# Designing a nanobody against a bacterial carboxypeptidase regulatory-like domain

The target was a carboxypeptidase regulatory-like domain-containing protein from a Methylobacteriaceae bacterium.

Target sequence: MSNLNAGKIALAVAAAATMFASLNAPAKAQNLPLVGVWTESVHDAQGKPFAVIVDEFRADGMIHVRMMVTNGITDYVGRYEVASASTITVRFDDYGPKQNCVAVCLPIPPVVPMGVVQTMNVQFPNDYTMVINGEEFHRQM

Starting nanobody, numbered sequentially: QVQLVESGGALVQPGGSLRLSCAASGFTLNVYLARWYRQAPGKEREWVAGMEYEDDSTSYEDSVKGRFTISRDDARNTVYLQMNSLKPEDTAVYYCNVFFWRSYWGQGTQVTVSS

Structure prediction before any mutation:
């Protein structure tokens, strides 16, 4: 198995079908160079690092987003489809962790809407850069 | 759907004050960053102010420091920009931006400062 599919994403890349298995992936999904692992370093207005977001797009239509912010890491998993030459749809179906247990267990609500289809604009200025909904991501080697 | 709507833009004289509002619908403003940008006619959009929701720390572009204040009201699901001591140079369309997993933008509200 490629380290690319397992490396940075533990929750979504669990051994359940890591890898390219795209039976119903239409030609649209393969017309955009989405497949792979992409990283964005989010900075505040003063240039200080604030968060790291890792997107994994799999050839089988699965998407995994890891959000690494100051106080924690959350993972979101779902599906994507290519809708046009410049748009995709994404729906997240699960996320974790769902609770934080320090003194007591408190729920962690999702910040990403669950079960909602969202349309996103995508552009590929070059082979290693993806702009999705105005956020610039770089392909992880 | 996720939507941001700015309001509060108006025509005001130099030295005046305005409060801009950015109301969210379709989601709760439990975001990581809220930011204000502005764009004058024929110019590029520029960052004005930002707030990190985790610790409420704020930051401002140098030309607005001490005059502008970003804040939030969770009960109203709204981010604000309080603008004091307004100058003609502050004339622009003001845009709300939030980041929670992607960046989302409002459609803008016009602020005009003229004598």
């Amino acid at each position: 198995m490629s380290n690319l599919n397992a490396g940075k994403i533990a929750l979504a890349v669990a051994a359940a079908a890591t890898m390219f298995a795209s039976l119903n992936a239409p030609a649209k999904a393969q017309n955009l160079p989405l497949v792979g692992v992409w990283t964005e370093s989010v900075h505040d207005a003063q240039g200080k690092p604030f968060a790291v977001i890792v997107d994994e797009f799999r050839a089988d239509g699965m998407i995994h987003v890891r959000m690494m912010v100051t106080n924690g890491i959350t993972d979101y998993v779902g599906r994507y489809e290519v809708a046009s030459a410049s748009t995709i749809t994404v729906r997240f179906d699960d996320y974790g962790p769902k609770q934080n247990c320090v003194a007591v267990c408190l729920p962690i609500p999702p910040v990403v809407p669950m079960g909602v289809v969202q349309t996103m604009n995508v552009q590929f200025p070059n082979d290693y850069t993806m702009v999705i909904n105005g956020e610039e991501f770089h392909r992880q080697m | 759907q996720v939507q941001l709507v700015e309001s509060g833009g108006a025509l005001v004289q130099p030295g005046g004050s305005l409060r801009l509002s950015c109301a969210a619908s379709g989601f709760t403003l439990n975001v990581y960053l809220a930011r204000w940008y502005r764009q004058a006619p024929g110019k590029e959009r520029e960052w004005v102010a930002g707030m990190e929701y985790e610790d409420d720390s704020t930051s401002y572009e140098d030309s607005v420091k001490g005059r502008f204040t970003i804040s939030r009201d969770d009960a109203r699901n709204t981010v604000y920009l309080q603008m004091n001591s307004l100058k003609p140079e502050d004339t622009a369309v003001y845009y709300c931006n939030v980041f929670f997993w992607r960046s989302y933008w409002g459609q803008g509200t016009q602020v005009t400062v003229s004598s």

All structures and binding outcomes here are computer predictions, not laboratory measurements.

## Round 1: Y32->L

The nanobody's Y32, in CDR1, rested against target residues F50, M67, V69 and V111. With leucine there, the modelled interface held steady, so the starting design remained the incumbent, the best so far. Leucine reached only F50 and M67, suggesting that the valine contacts were dispensable.

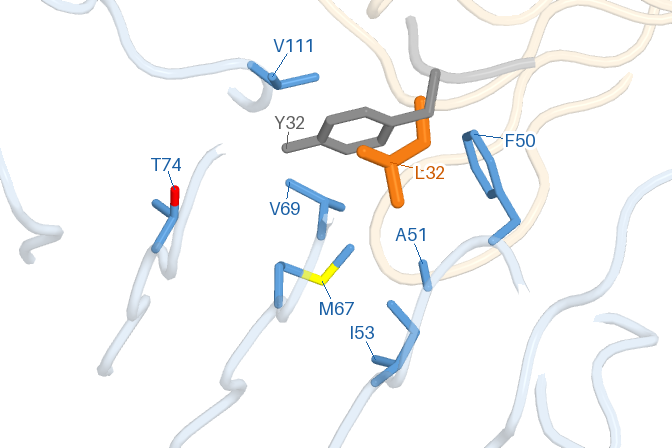
Y32->L near target F50, M67, V69 and V111, with the old side chain gray, the new one orange and target residues blue. Only one of the repeated predictions is pictured each time, with dashes for its possible hydrogen bonds; a bond that most other predictions lack is treated as absent in the text.

## Round 2: Y32->F

This change removed only the hydroxyl from the same tyrosine. The modelled interface was about as good as before, and the incumbent stayed. Phenylalanine kept target F50, M67 and V69, while the nanobody's E54 lost its hydrogen bond to target N71. Neither that bond nor the hydroxyl seemed essential.

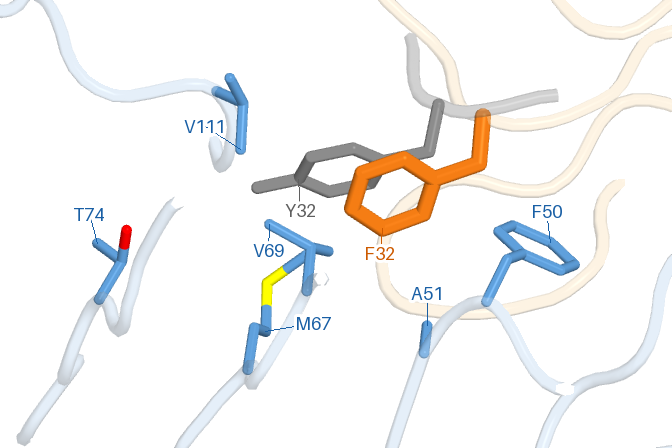
Y32->F beside target F50, M67, V69 and V111.

## Round 3: N30->Q

N30, in CDR1, only grazed the target's V111. Lengthening it left the modelled interface essentially unchanged, and the change was dropped. Glutamine made the same glancing contact, apparently adding nothing useful.

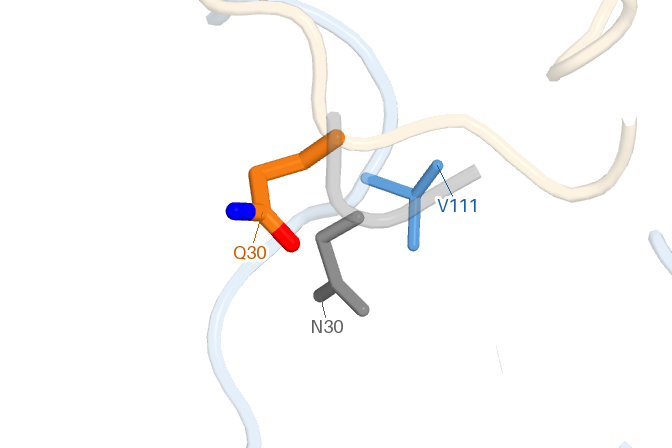
N30->Q next to target V111.

## Round 4: Y104->R

In CDR3, Y104 formed a hydrogen bond with target Q118. The modelled interface deteriorated sharply with arginine. No reliable binding pose emerged, so the cause is uncertain, though a long, charged side chain may fit poorly near target P113 and M120.

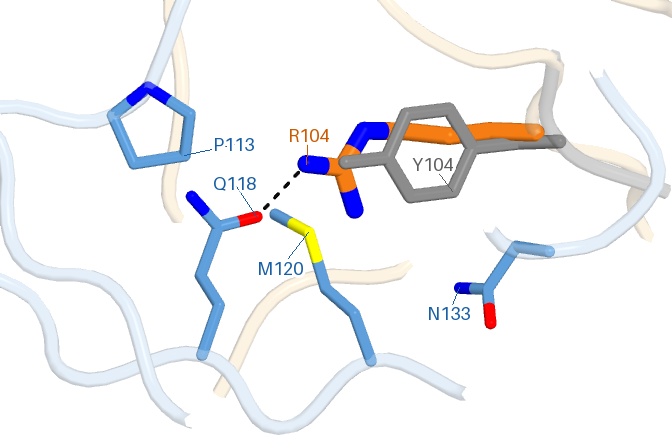
Y104->R with target P113, Q118, M120 and N133.

## Round 5: L33->N

CDR1's L33 lay against the ring of target F50. Asparagine made the modelled interface deteriorate badly, leaving no trustworthy pose. A polar amide is probably a poor substitute for leucine on this hydrophobic surface.

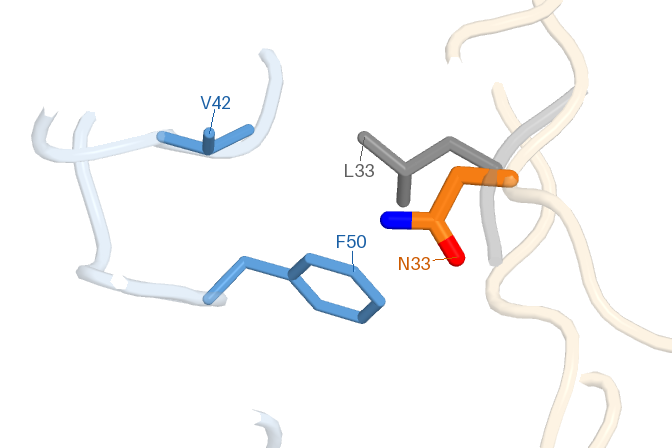
L33->N, laid onto the earlier design's pose, near target V42 and F50.

## Round 6: S103->Y

S103, in CDR3, sat against target E135 and hydrogen-bonded to it through both backbone and side chain. The modelled interface deteriorated with tyrosine, and the nanobody could not be placed with confidence. A large ring may have been unable to reproduce serine's close polar fit.

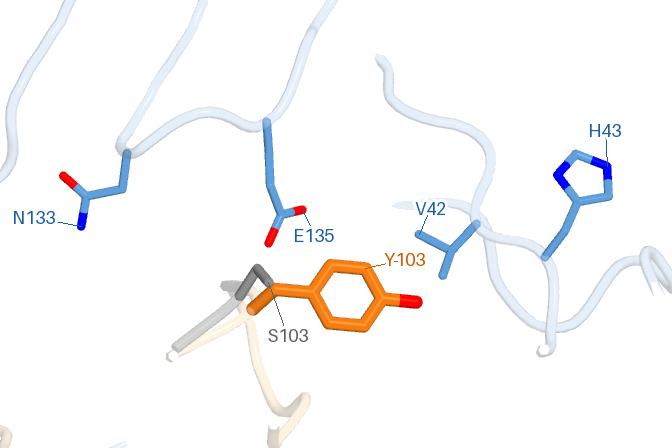
S103->Y among target V42, H43, N133 and E135.

## Round 7: F99->N and S103->H

Two CDR3 residues changed together: F99, which touched target V42, I53 and E135, and S103, the hydrogen-bonding partner of E135. A large deterioration of the modelled interface followed, with no dependable pose. Lost hydrophobic packing at 99 or another ring at 103 could be responsible, but the pairing prevented telling them apart.

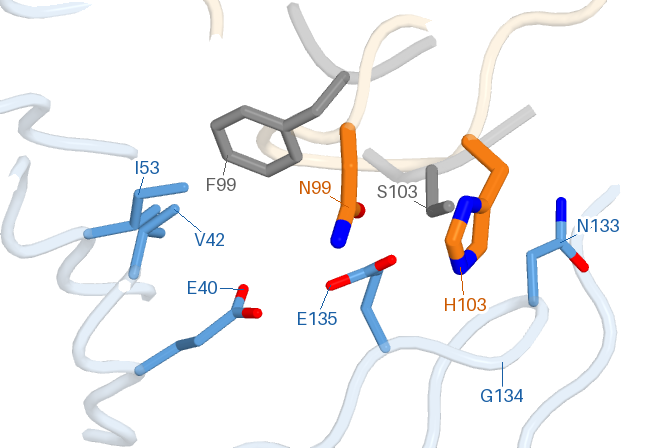
F99->N and S103->H near target E40, V42, I53 and E135.

## Round 8: V31->F and F100->Q

CDR1's V31 had no consistent contact with the target, while CDR3's F100 leaned on target V111. The modelled interface improved, making this double variant the incumbent. Q100 still touched V111 and added a hydrogen bond to its backbone, whereas F31 made no stable contact. An amide suits a loop's exposed backbone, but F31 might have helped indirectly, so neither change can take sole credit.

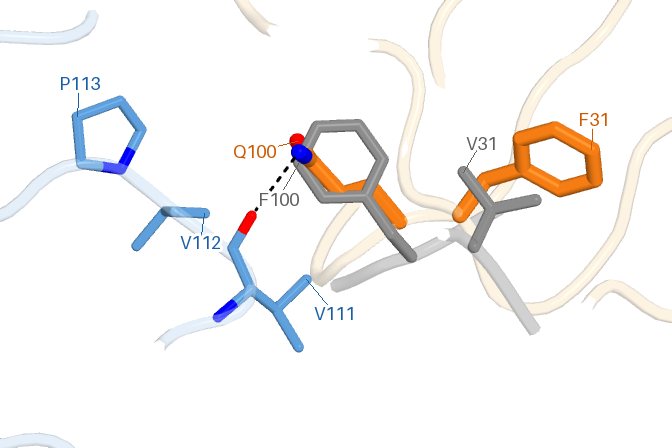
F100->Q and V31->F, with target V111, V112 and P113.

## Round 9: S59->F and Y104->N

S59, in CDR2, brushed target A45 and Q46, and Y104 bonded to target Q118 and rested on M120. Replacing both made little difference to the modelled interface, so neither change was kept. F59 settled against A45 and Q46, while N104 had no lasting contact. Unless gains elsewhere masked a loss, the tyrosine was dispensable, hinting that round 4's trouble came from arginine itself.

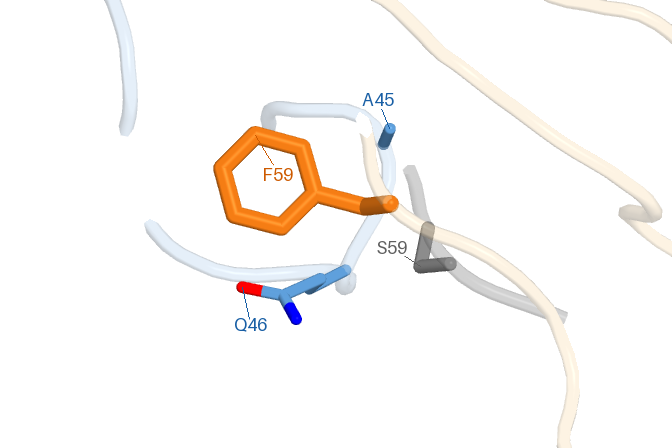
S59->F beside target A45 and Q46.

## Round 10: E52->N

CDR2's E52 touched target F50, but its negative charge lay close to that of target D44. With asparagine the modelled interface improved, and the change joined the incumbent. N52 nestled against D44 and A45, hydrogen-bonding to the A45 backbone and to Q46. The nanobody's S57 and T58 also bonded to Q46, and its L33 traded F50 for D44. Removing the repulsion probably let CDR2 settle onto this target loop.

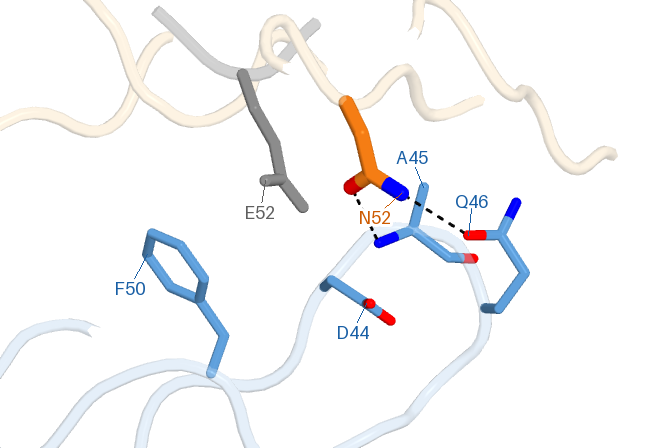
E52->N with target D44, A45, Q46 and F50.

## Round 11: G50->L and M51->V

The nanobody's G50 and M51, in CDR2, both skimmed target A45. Changing them together caused the modelled interface to deteriorate severely. L50 still only skimmed A45, V51 had no steady partner, and the pose shifted, costing N52 its contact with target D44 and its bond to the A45 backbone. Extra bulk in place of glycine may have displaced the loop, although the valine could also have contributed.

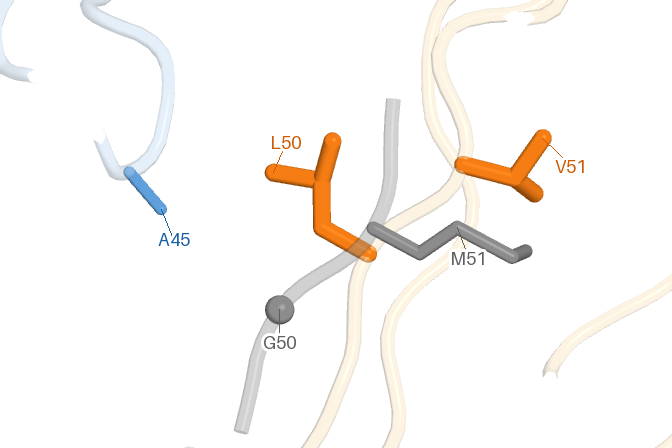
G50->L and M51->V near target A45.

## Round 12: L29->G

L29, in CDR1, had no persistent contact with the target. Removing its side chain neither improved nor harmed the modelled interface appreciably, and the incumbent stood. Glycine just reached target P110, and the nanobody's F27 lost contact with P113. The position seemed to matter little to the interface.

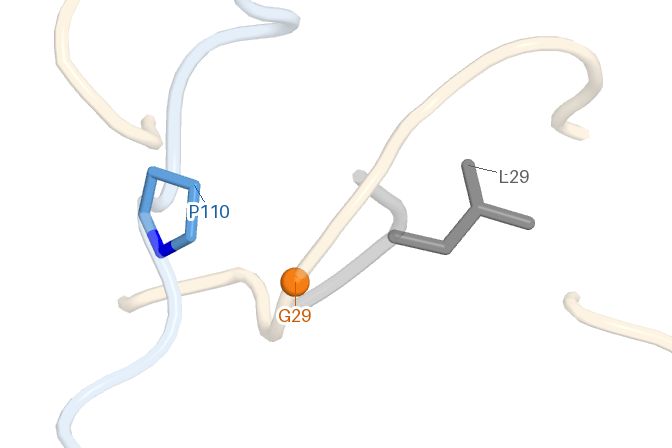
L29->G near target P110, with the old binder laid onto the new pose.

## Round 13: W101->F

CDR3's W101 sat in a hydrophobic pocket formed by target V65, M67, F92, V112 and M120. The modelled interface deteriorated with phenylalanine. The new ring kept V65, F92 and V112 and picked up Y76 and V111, but lost both methionines. Tryptophan's larger ring system probably spans the pocket better.

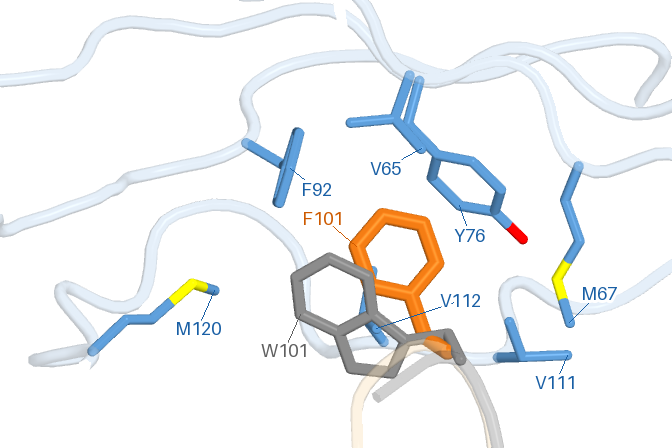
W101->F among target V65, M67, Y76, F92, V112 and M120.

## Round 14: Y32->F

By now the nanobody's Y32 rested only on target F50. Phenylalanine again left the modelled interface about level and was not adopted. It preserved the F50 contact, which appeared to need no hydroxyl.

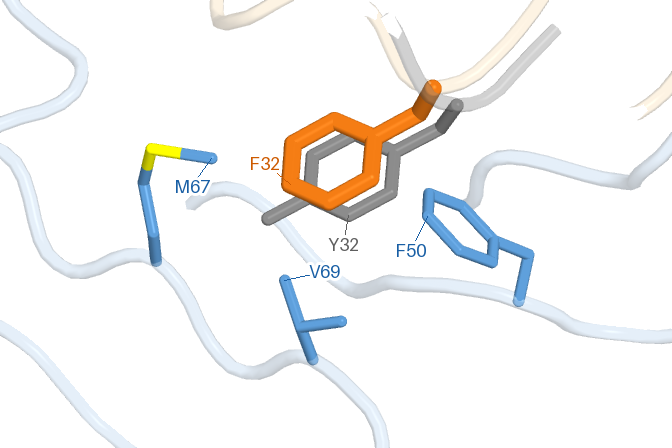
Y32->F with target F50, M67 and V69.

## Round 15: S59->F

In the incumbent, S59 now hydrogen-bonded to the backbone of target A45. Tried alone, phenylalanine produced no real change in the modelled interface, so serine stayed. F59 lay against A45 and Q46, but the nanobody's N52 and S57 lost their bonds to Q46, and its R35 lost a salt bridge to target E135. The new packing may simply have offset these polar losses.

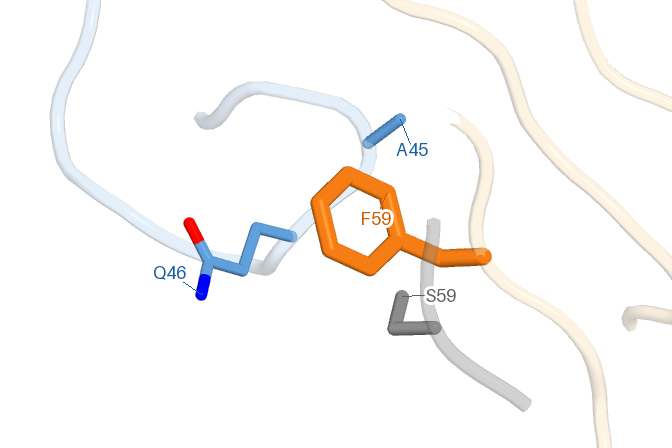
S59->F against target A45 and Q46.

## Round 16: F27->V and W101->H

CDR1's F27 covered target V112 and P113, and W101 occupied the hydrophobic pocket. The modelled interface deteriorated steeply when both were replaced, and no credible pose remained. A smaller, more polar histidine would be expected to fill the pocket poorly, consistent with round 13, but shrinking F27 may have mattered too.

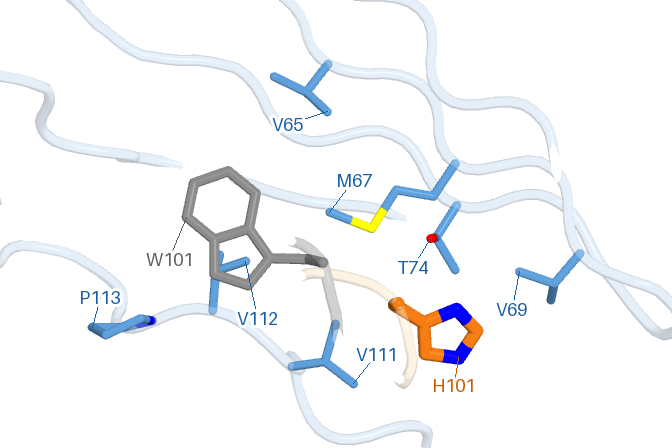
W101->H near target V65, M67, V111, V112 and P113.

## Round 17: S57->Y

S57, in CDR2, made a hydrogen bond with target Q46. Tyrosine improved the modelled interface and became part of the incumbent. Y57 lay across A45 and Q46, and the nanobody's N30 gained contact with target V111, although its N52 and T58 stopped bonding to Q46. Covering the loop with a broad ring was apparently worth more here than those exposed hydrogen bonds.

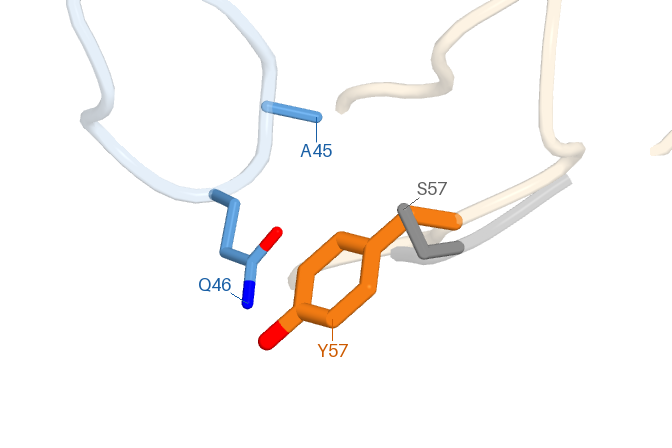
S57->Y beside target A45 and Q46.

## Round 18: F99->L

The nanobody's F99 was packed against target V42, F50 and I53. With leucine, the modelled interface deteriorated greatly. L99 kept V42 and I53 but lost F50, and the pose moved, pulling the nanobody's N52, Y57 and S59 out of their contacts with target A45. Hydrophobicity alone seemed insufficient, and the aromatic ring may hold the whole nanobody in position.

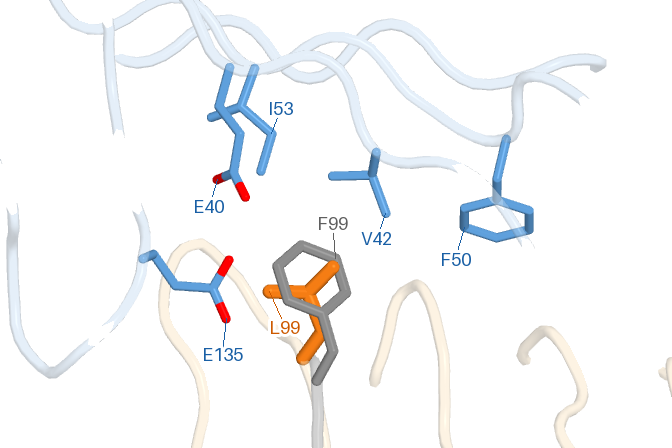
F99->L among target E40, V42, F50, I53 and E135.

## What this target wants

The best design came from round 17 and carried V31->F, E52->N, S57->Y and F100->Q. Its modelled interface was confidently predicted and much improved over the start.

Final nanobody: QVQLVESGGALVQPGGSLRLSCAASGFTLNFYLARWYRQAPGKEREWVAGMNYEDDYTSYEDSVKGRFTISRDDARNTVYLQMNSLKPEDTAVYYCNVFQWRSYWGQGTQVTVSS

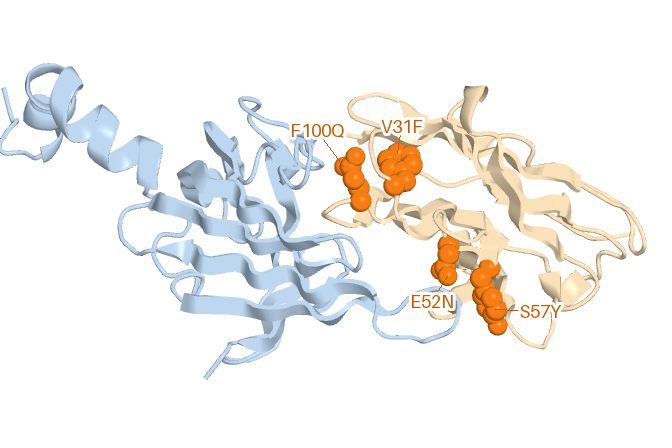
The final complex, with the target pale blue, the nanobody pale orange and side chains that differ from the start as orange spheres.

The predictions favor two aromatic anchors in CDR3: phenylalanine at 99, against target V42, F50 and I53, and tryptophan at 101, in the pocket around target V65, M67, F92 and M120. Even conservative replacements made the modelled interface deteriorate. Beside them, small, polar S103 bonds to target E135 and N133. The nanobody's R102 and R35 form salt bridges with target D55 and E135, respectively, though neither arginine was varied.

Along the target's D44 to Q46 loop, the predictions favor a neutral hydrogen-bonding residue at nanobody position 52 and an aromatic ring at 57. In CDR1, leucine is preferred to asparagine at 33, and F27 covers target V111 to P113. Glutamine at 100 and phenylalanine at 31 are supported only as a pair, and neither kept a steady contact in the final model. Nanobody positions 29, 30, 32 and 59 tolerated the substitutions tried.

The predictions argue against a negative charge near target D44, smaller anchors at nanobody positions 99 and 101, a bulky ring at 103, arginine at 104, and G50->L combined with M51->V.